Side-chain edits in a minibinder against a HIT family protein

The target was a HIT family protein: MADCPICARGYPLDVLAEFPTTWVTGGIEAPLPGYACVVAKRHVTEPFELGEAERLAFWEDSMRAARALARLFNPRKMNYQIHGNSIPHLHMHLYPRYAGDPYEGRPISNEAQFQRTPQDLTRIGQSIRESSGPT

The starting binder was: SARLRRLKKKEKFLERMKKILETNKGISAKKKKAAKKGSKEDKELQESIELLQSMIKNLEKQIAAVRRKQ

This is the structural model for those sequences.
Amino acid sequence: MADCPICARGYPLDVLAEFPTTWVTGGIEAPLPGYACVVAKRHVTEPFELGEAERLAFWEDSMRAARALARLFNPRKMNYQIHGNSIPHLHMHLYPRYAGDPYEGRPISNEAQFQRTPQDLTRIGQSIRESSGPT
Amino acid sequence: SARLRRLKKKEKFLERMKKILETNKGISAKKKKAAKKGSKEDKELQESIELLQSMIKNLEKQIAAVRRKQ
Repeated sequence: MADCPICARGYPLDVLAEFPTTWVTGGIEAPLPGYACVVAKRHVTEPFELGEAERLAFWEDSMRAARALARLFNPRKMNYQIHGNSIPHLHMHLYPRYAGDPYEGRPISNEAQFQRTPQDLTRIGQSIRESSGPT
Repeated sequence: SARLRRLKKKEKFLERMKKILETNKGISAKKKKAAKKGSKEDKELQESIELLQSMIKNLEKQIAAVRRKQ
């Protein structure tokens, strides 16, 4: 846990929105204009290590963020990727994909290809916070 | 070169965002004609339009900066 940068700091960098058990993050550098990441507050490495209520909350916060990004960026498809090979703290990448994007239908990497502004990030974060949860 | 590939990727992002912007502007014009201005859907559409306009402007600056360094 102490070797996890999120745990060592107590929070992740570039927080766009905060929910009871998750943060949604996204910085100036991004692989796509609408990139965001959902980070579990409790340090687990695998989603199945979360208790049932925590898993549901993590999933629902992820869907809430994804729904907002889909409204803003009108993607052809959202991609949802959980890895953890470099940072073992549970997080889910959200990628708004479109036909002919620079990744051409291949699995997307988190390599920075696009710069955003603090103002644009504030707008994305506000849209995520205002997005409806499950009905 | 890596720089040229990065420039081409930025140009693809620009092309896509402009396409989405024009689509959303068209939908917005139809809503104004149909007297649906001010609905929740219209507000969300305006938020997307404003964000895309801002991002397009910033991306154009990034592309110009990369071209000047060549």

All structures and binding effects described here were predicted by a model, and none was measured in a laboratory.

The first trial was K10Y/L51Y. Lys10, in the binder's first helix, grazed the target's Gln113, while Leu51, in its second, nestled among the target's Leu72, Phe73, Asp120 and Arg123. Predicted affinity decreased sharply. The variant could not be placed reliably, so its contacts were unknown, but tyrosine may have been too bulky at position 51.

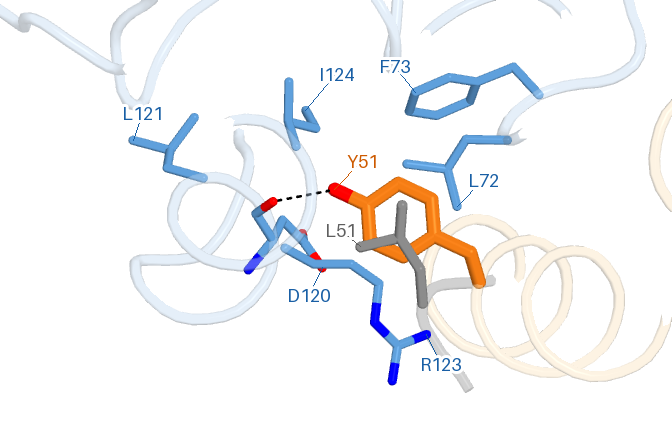
L51Y, with the old side chain gray, the new one orange, and target residues including Leu72, Phe73 and Asp120 blue. These views use one predicted model apiece and draw its polar contacts as dashes; the text goes by what most predictions agree on, which may be fewer bonds.

Next came K10F/E50P, changing Lys10 again along with Glu50, whose backbone hydrogen-bonded to the target's Arg123. Predicted affinity hardly moved. Phe10 still only brushed Gln113, and Pro50 leaned on Arg123 without the bond. Proline often disrupts helices, yet seemed tolerated here.

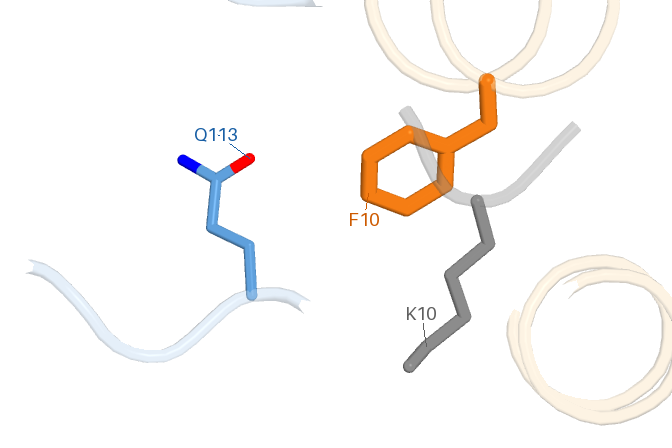
K10F beside the target's Gln113.

L51Y/Q62S paired the tyrosine with an edit at Gln62, which hydrogen-bonded to the backbone of the target's Gln115. Predicted affinity decreased. Tyr51 reached the target's Ile124 and bonded to its Asp120 backbone but left Leu72, and the shorter Ser62 lost the Gln115 bond. Either edit could have been responsible.

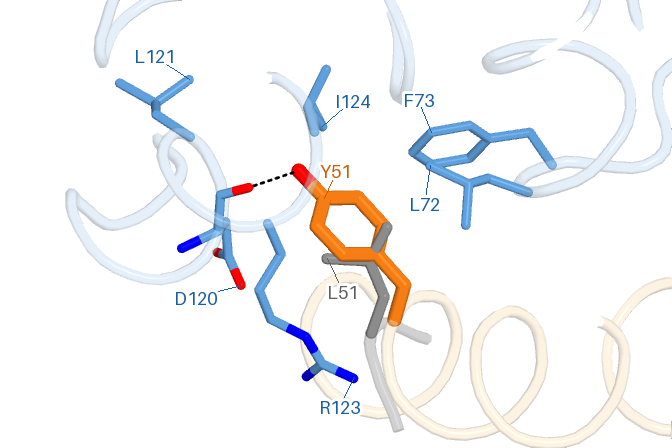
L51Y among the target's Leu72, Phe73, Asp120, Arg123 and Ile124.

In M17I/N58Q, the original Met17 lay against the target's Pro33 and Phe114, while Asn58 bonded to its Gln115 backbone and touched Thr117. Predicted affinity was essentially unchanged. Ile17 met the target's Tyr98 instead, and Gln58 kept only glancing contacts, suggesting that the bond from position 58 was dispensable.

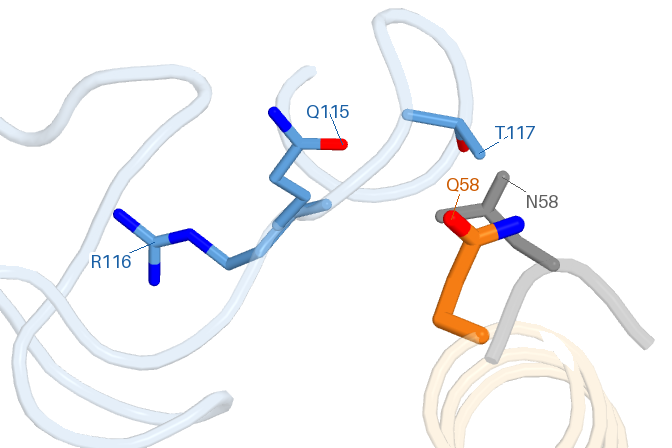
N58Q near the target's Gln115, Arg116 and Thr117.

E44R/E50D replaced Glu44, which formed a salt bridge with the target's Arg71, and Glu50, the partner of its Arg123. Predicted affinity held steady. Arg44 put a positive charge beside Arg71, and Asp50 scarcely reached Arg123. Perhaps the bridge mattered little, or a new one between binder Lys9 and target Glu111 compensated.

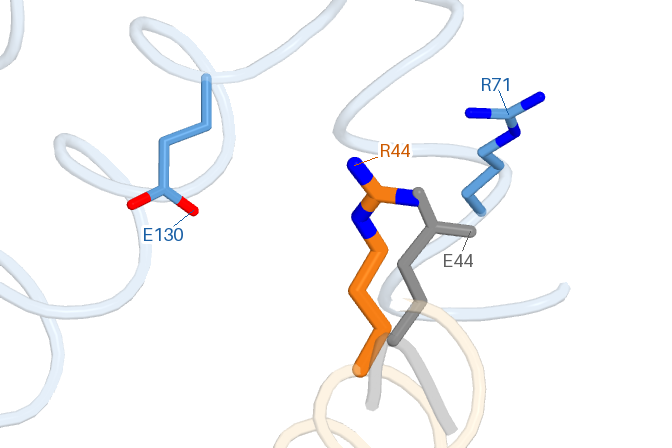
E44R with the target's Arg71 and Glu130.

K9L/N58R changed Lys9, which rested on the target's Gln113, and Asn58, beside its Gln115 and Thr117. There was a large decrease in predicted affinity. Leu9 shifted to the target's Pro102, and Arg58 kept Thr117 without the backbone bond. That bond had been lost before at no apparent cost, so these contacts did not readily explain the drop.

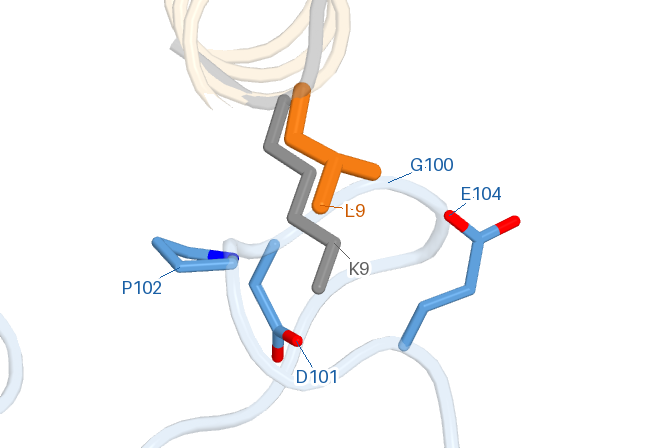
K9L near the target's Asp101 and Pro102, with the old binder laid onto the new pose.

L51D/S54G altered Leu51, in its niche by the target's Leu72 and Phe73, and Ser54, which hydrogen-bonded to the target's Asp120. Predicted affinity decreased steeply, and no dependable complex emerged. Aspartate would probably have put a charge among hydrophobic groups and near the acidic Asp120, while glycine may have loosened the helix.

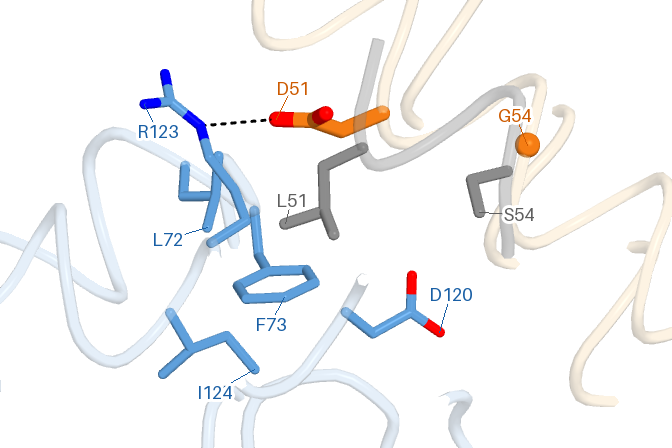
L51D/S54G facing the target's Leu72, Phe73, Asp120 and Arg123.

With F13S/L52V, both helices were edited. Phe13 spanned the target's Leu32, Pro33, Pro102, Gln113 and Phe114, whereas Leu52 only skimmed its Leu72 and Phe73. Predicted affinity stayed about level. Ser13 retained just Phe114, and Val52 remained marginal. For all its contacts, the ring was apparently not essential in this design.

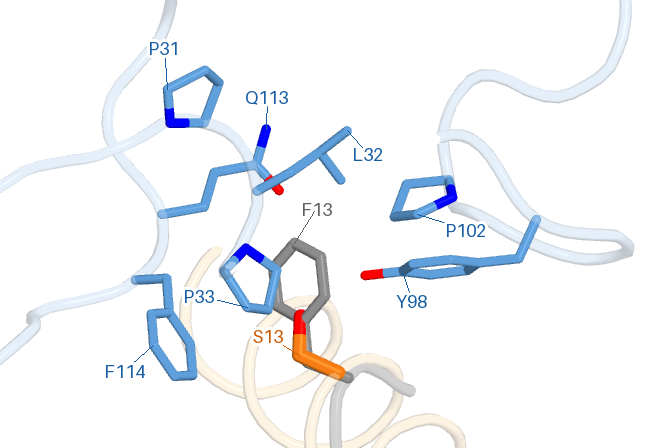
F13S amid the target's Leu32, Pro33, Pro102, Gln113 and Phe114.

R6K/R16F involved Arg6, which had no lasting target contact, and Arg16, which lay on the target's Tyr98. No real change in predicted affinity followed. Lys6 stayed unengaged, while Phe16 spread across the target's Leu32, Tyr98, Asp101 and Pro102. Covering more of that surface was seemingly not enough.

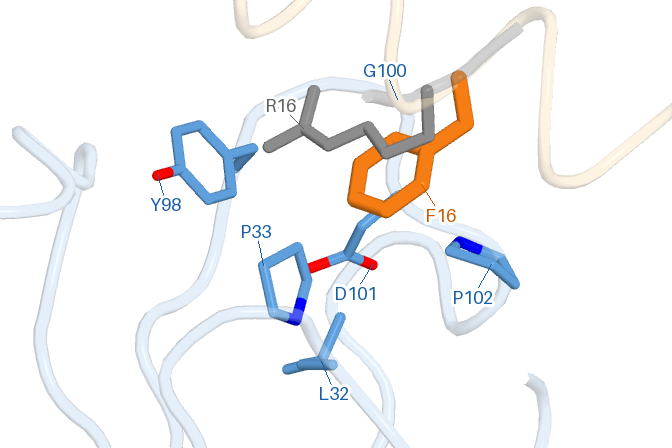
R16F by the target's Leu32, Tyr98 and Pro102, with the old binder laid onto the new pose.

L51F/S54K/M55N changed three neighbours of the target's Asp120, with Met55 also contacting its Pro33, Phe73, Phe114 and Arg116. Predicted affinity decreased greatly. The binding arrangement became uncertain. Crowding by Phe51, loss of the serine's bond and a polar Asn55 between aromatic rings were all plausible causes.

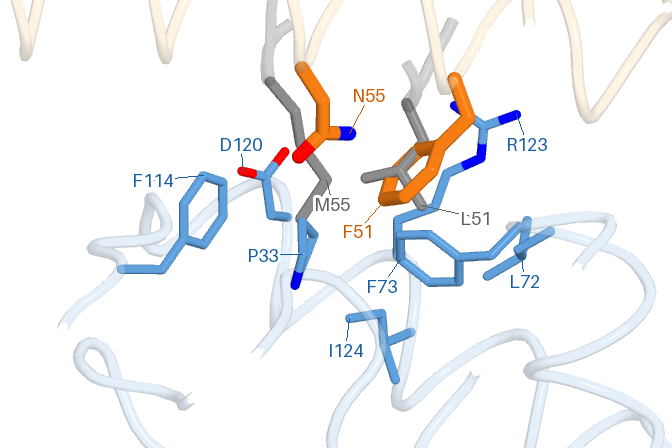
L51F/M55N with the target's Pro33, Phe73, Phe114 and Asp120.

E44M/L51R/L59I replaced the salt-bridging Glu44, the enclosed Leu51, and Leu59, which touched the target's Phe114. Predicted affinity decreased heavily, with no trustworthy placement to inspect. A long, charged arginine in the leucine's niche was the likeliest culprit, though it was not tested alone.

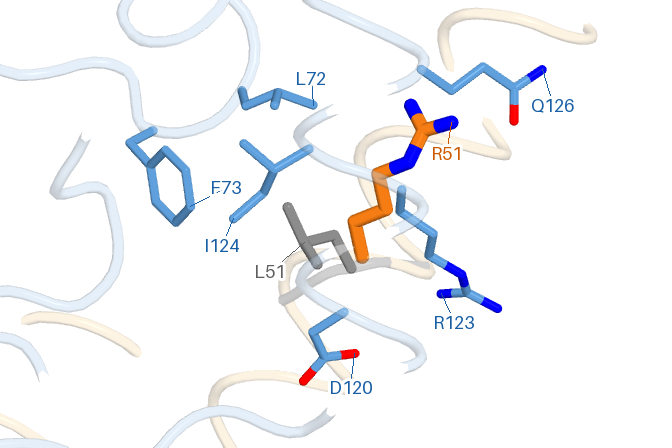
L51R by the target's Phe73, Asp120 and Arg123, with the variant laid onto the earlier design's pose.

R16N/M17I, still made on the starting binder, changed Arg16, on the target's Tyr98, and Met17, on its Pro33 and Phe114. Predicted affinity increased, making this the best design so far. Asn16 and Ile17 kept the same partners, so the contacts offered no explanation. Shorter, less flexible side chains may have been easier to hold in place, although M17I had brought no gain alongside N58Q.

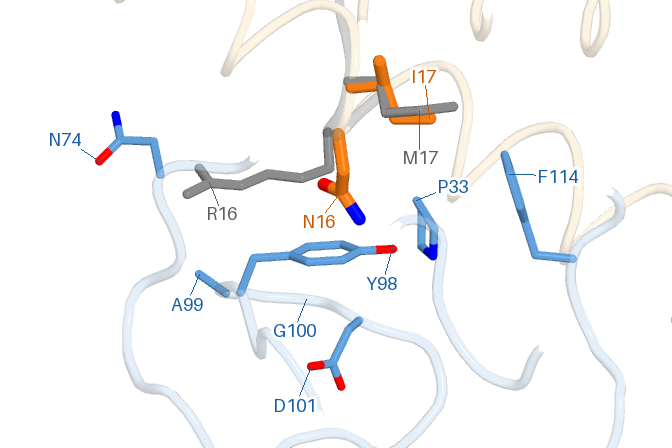
R16N/M17I against the target's Pro33, Tyr98 and Phe114.

On that background, L51D/Q62I exchanged the leucine next to the target's Phe73 and the glutamine bonded to its Gln115. The decrease in predicted affinity was large, and the binder found no convincing position. Burying an aspartate was again a likely problem, and isoleucine's side chain could not supply the hydrogen bond.

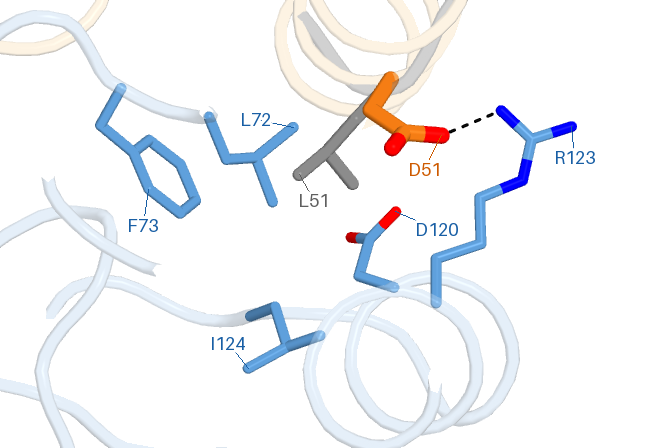
L51D among the target's Leu72, Phe73, Asp120 and Arg123.

Then came F13Y/D42H/N58T. Phe13 sat in the patch around the target's Pro102 and Phe114, Asp42 had no consistent partner, and Asn58 bonded to the target's Gln115. Predicted affinity increased, and all three edits were carried forward. Tyr13 hydrogen-bonded to the target's backbone at Pro31 and Ala112, His42 remained free, and Thr58 kept only Thr117. The binder's Asn16 also gained a bond to the target's Gly100 backbone. The first helix may have settled more snugly, but no single edit could be credited.

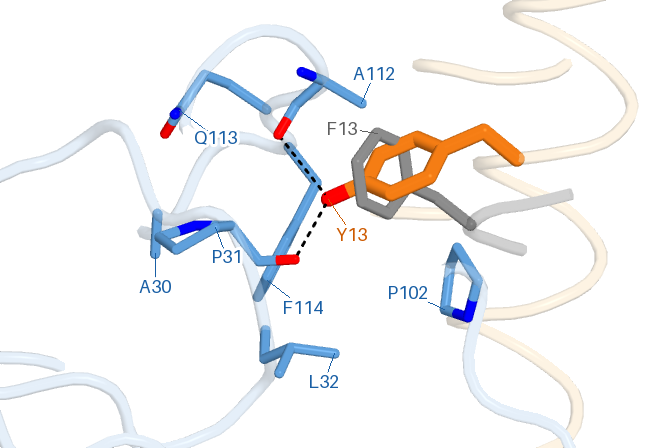
F13Y near the target's Pro31, Ala112 and Phe114, with the old binder laid onto the new pose.

Y13F/L59V removed the hydroxyl bonded to the target's Pro31 and Ala112, and shortened Leu59, beside its Phe114. An increase in predicted affinity made this the best design so far. Phe13 kept the ring's contacts with the target's Pro102, Ala112, Gln113 and Phe114, and Val59 still reached Phe114. The hydroxyl's bonds may merely have repaid the cost of shedding water, or valine may have fitted better.

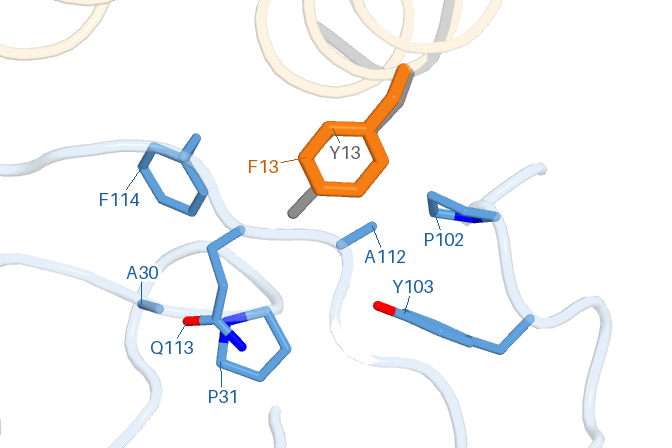
Y13F with the target's Pro31, Pro102, Ala112 and Phe114.

F13Y/T58N revisited that ring, along with Thr58, which rested on the target's Thr117. Predicted affinity was much the same, and neither edit was kept. Tyr13 regained the bond to the target's Pro31, and Asn58 the bond to its Gln115, suggesting that these bonds together added little.

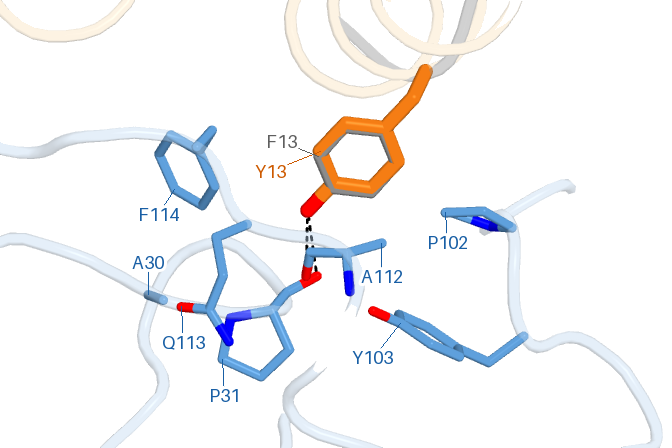
F13Y beside the target's Pro31, Pro102, Ala112 and Phe114.

I17L/L51E changed Ile17, on the target's Pro33 and Phe114, and Leu51, whose niche now included the target's Ile124. Predicted affinity decreased markedly. Leu17 kept both partners, while Glu51 formed a salt bridge with the target's Arg123 but lost Ile124 and approached Asp120. Repulsion and the burial of a charge probably outweighed the bridge.

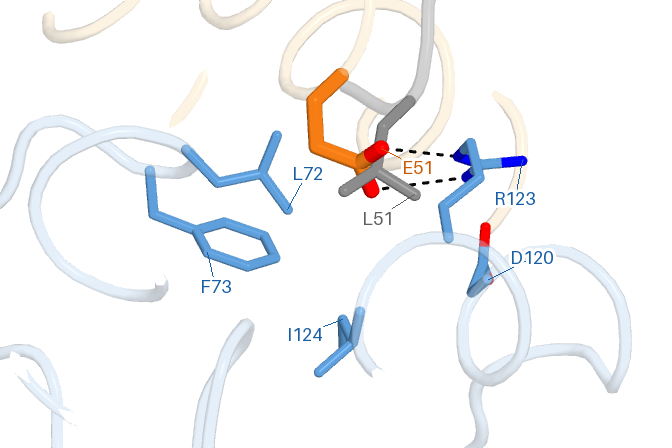
L51E among the target's Phe73, Asp120, Arg123 and Ile124.

The best design overall came from the Y13F/L59V trial and carried R16N/M17I/D42H/N58T/L59V, with a large increase in predicted affinity over the start: SARLRRLKKKEKFLENIKKILETNKGISAKKKKAAKKGSKEHKELQESIELLQSMIKTVEKQIAAVRRKQ

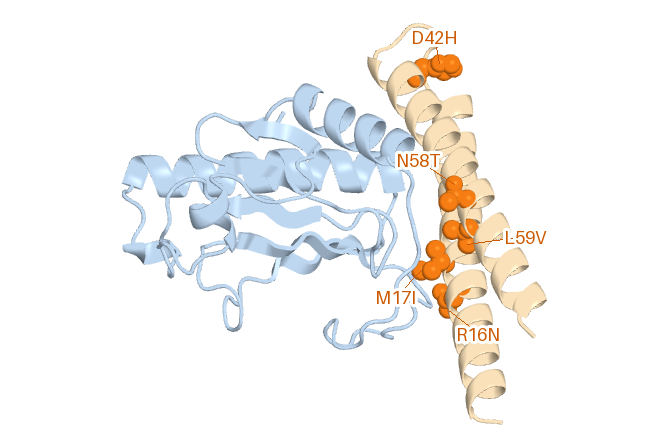
The final complex, with the target pale blue, the binder pale orange and side chains differing from the start as orange spheres.

Above all, the predictions favored leucine at binder position 51, against the target's Leu72, Phe73 and Ile124. Every variant with an aromatic or charged residue there lost predicted affinity, although each carried other edits too. Along the same helix, the favored design kept hydrophobic Met55 and Val59 on the target's Phe114, with polar Ser48, Ser54 and Gln62 bonding to its Leu72 backbone, Asp120 and Gln115 backbone, respectively.

On the binder's first helix, the predictions favored a small polar Asn16 paired with a hydrophobic Ile17, facing the target's Gly100 and Pro33, respectively. Binder position 13 accepted either phenylalanine or tyrosine, positions 44 and 50 appeared tolerant, and position 58 accepted neutral polar residues, whereas arginine there combined with Leu9 was strongly disfavored. Extra hydrogen bonds and salt bridges did not reliably increase predicted affinity, and a close hydrophobic fit appeared to matter more.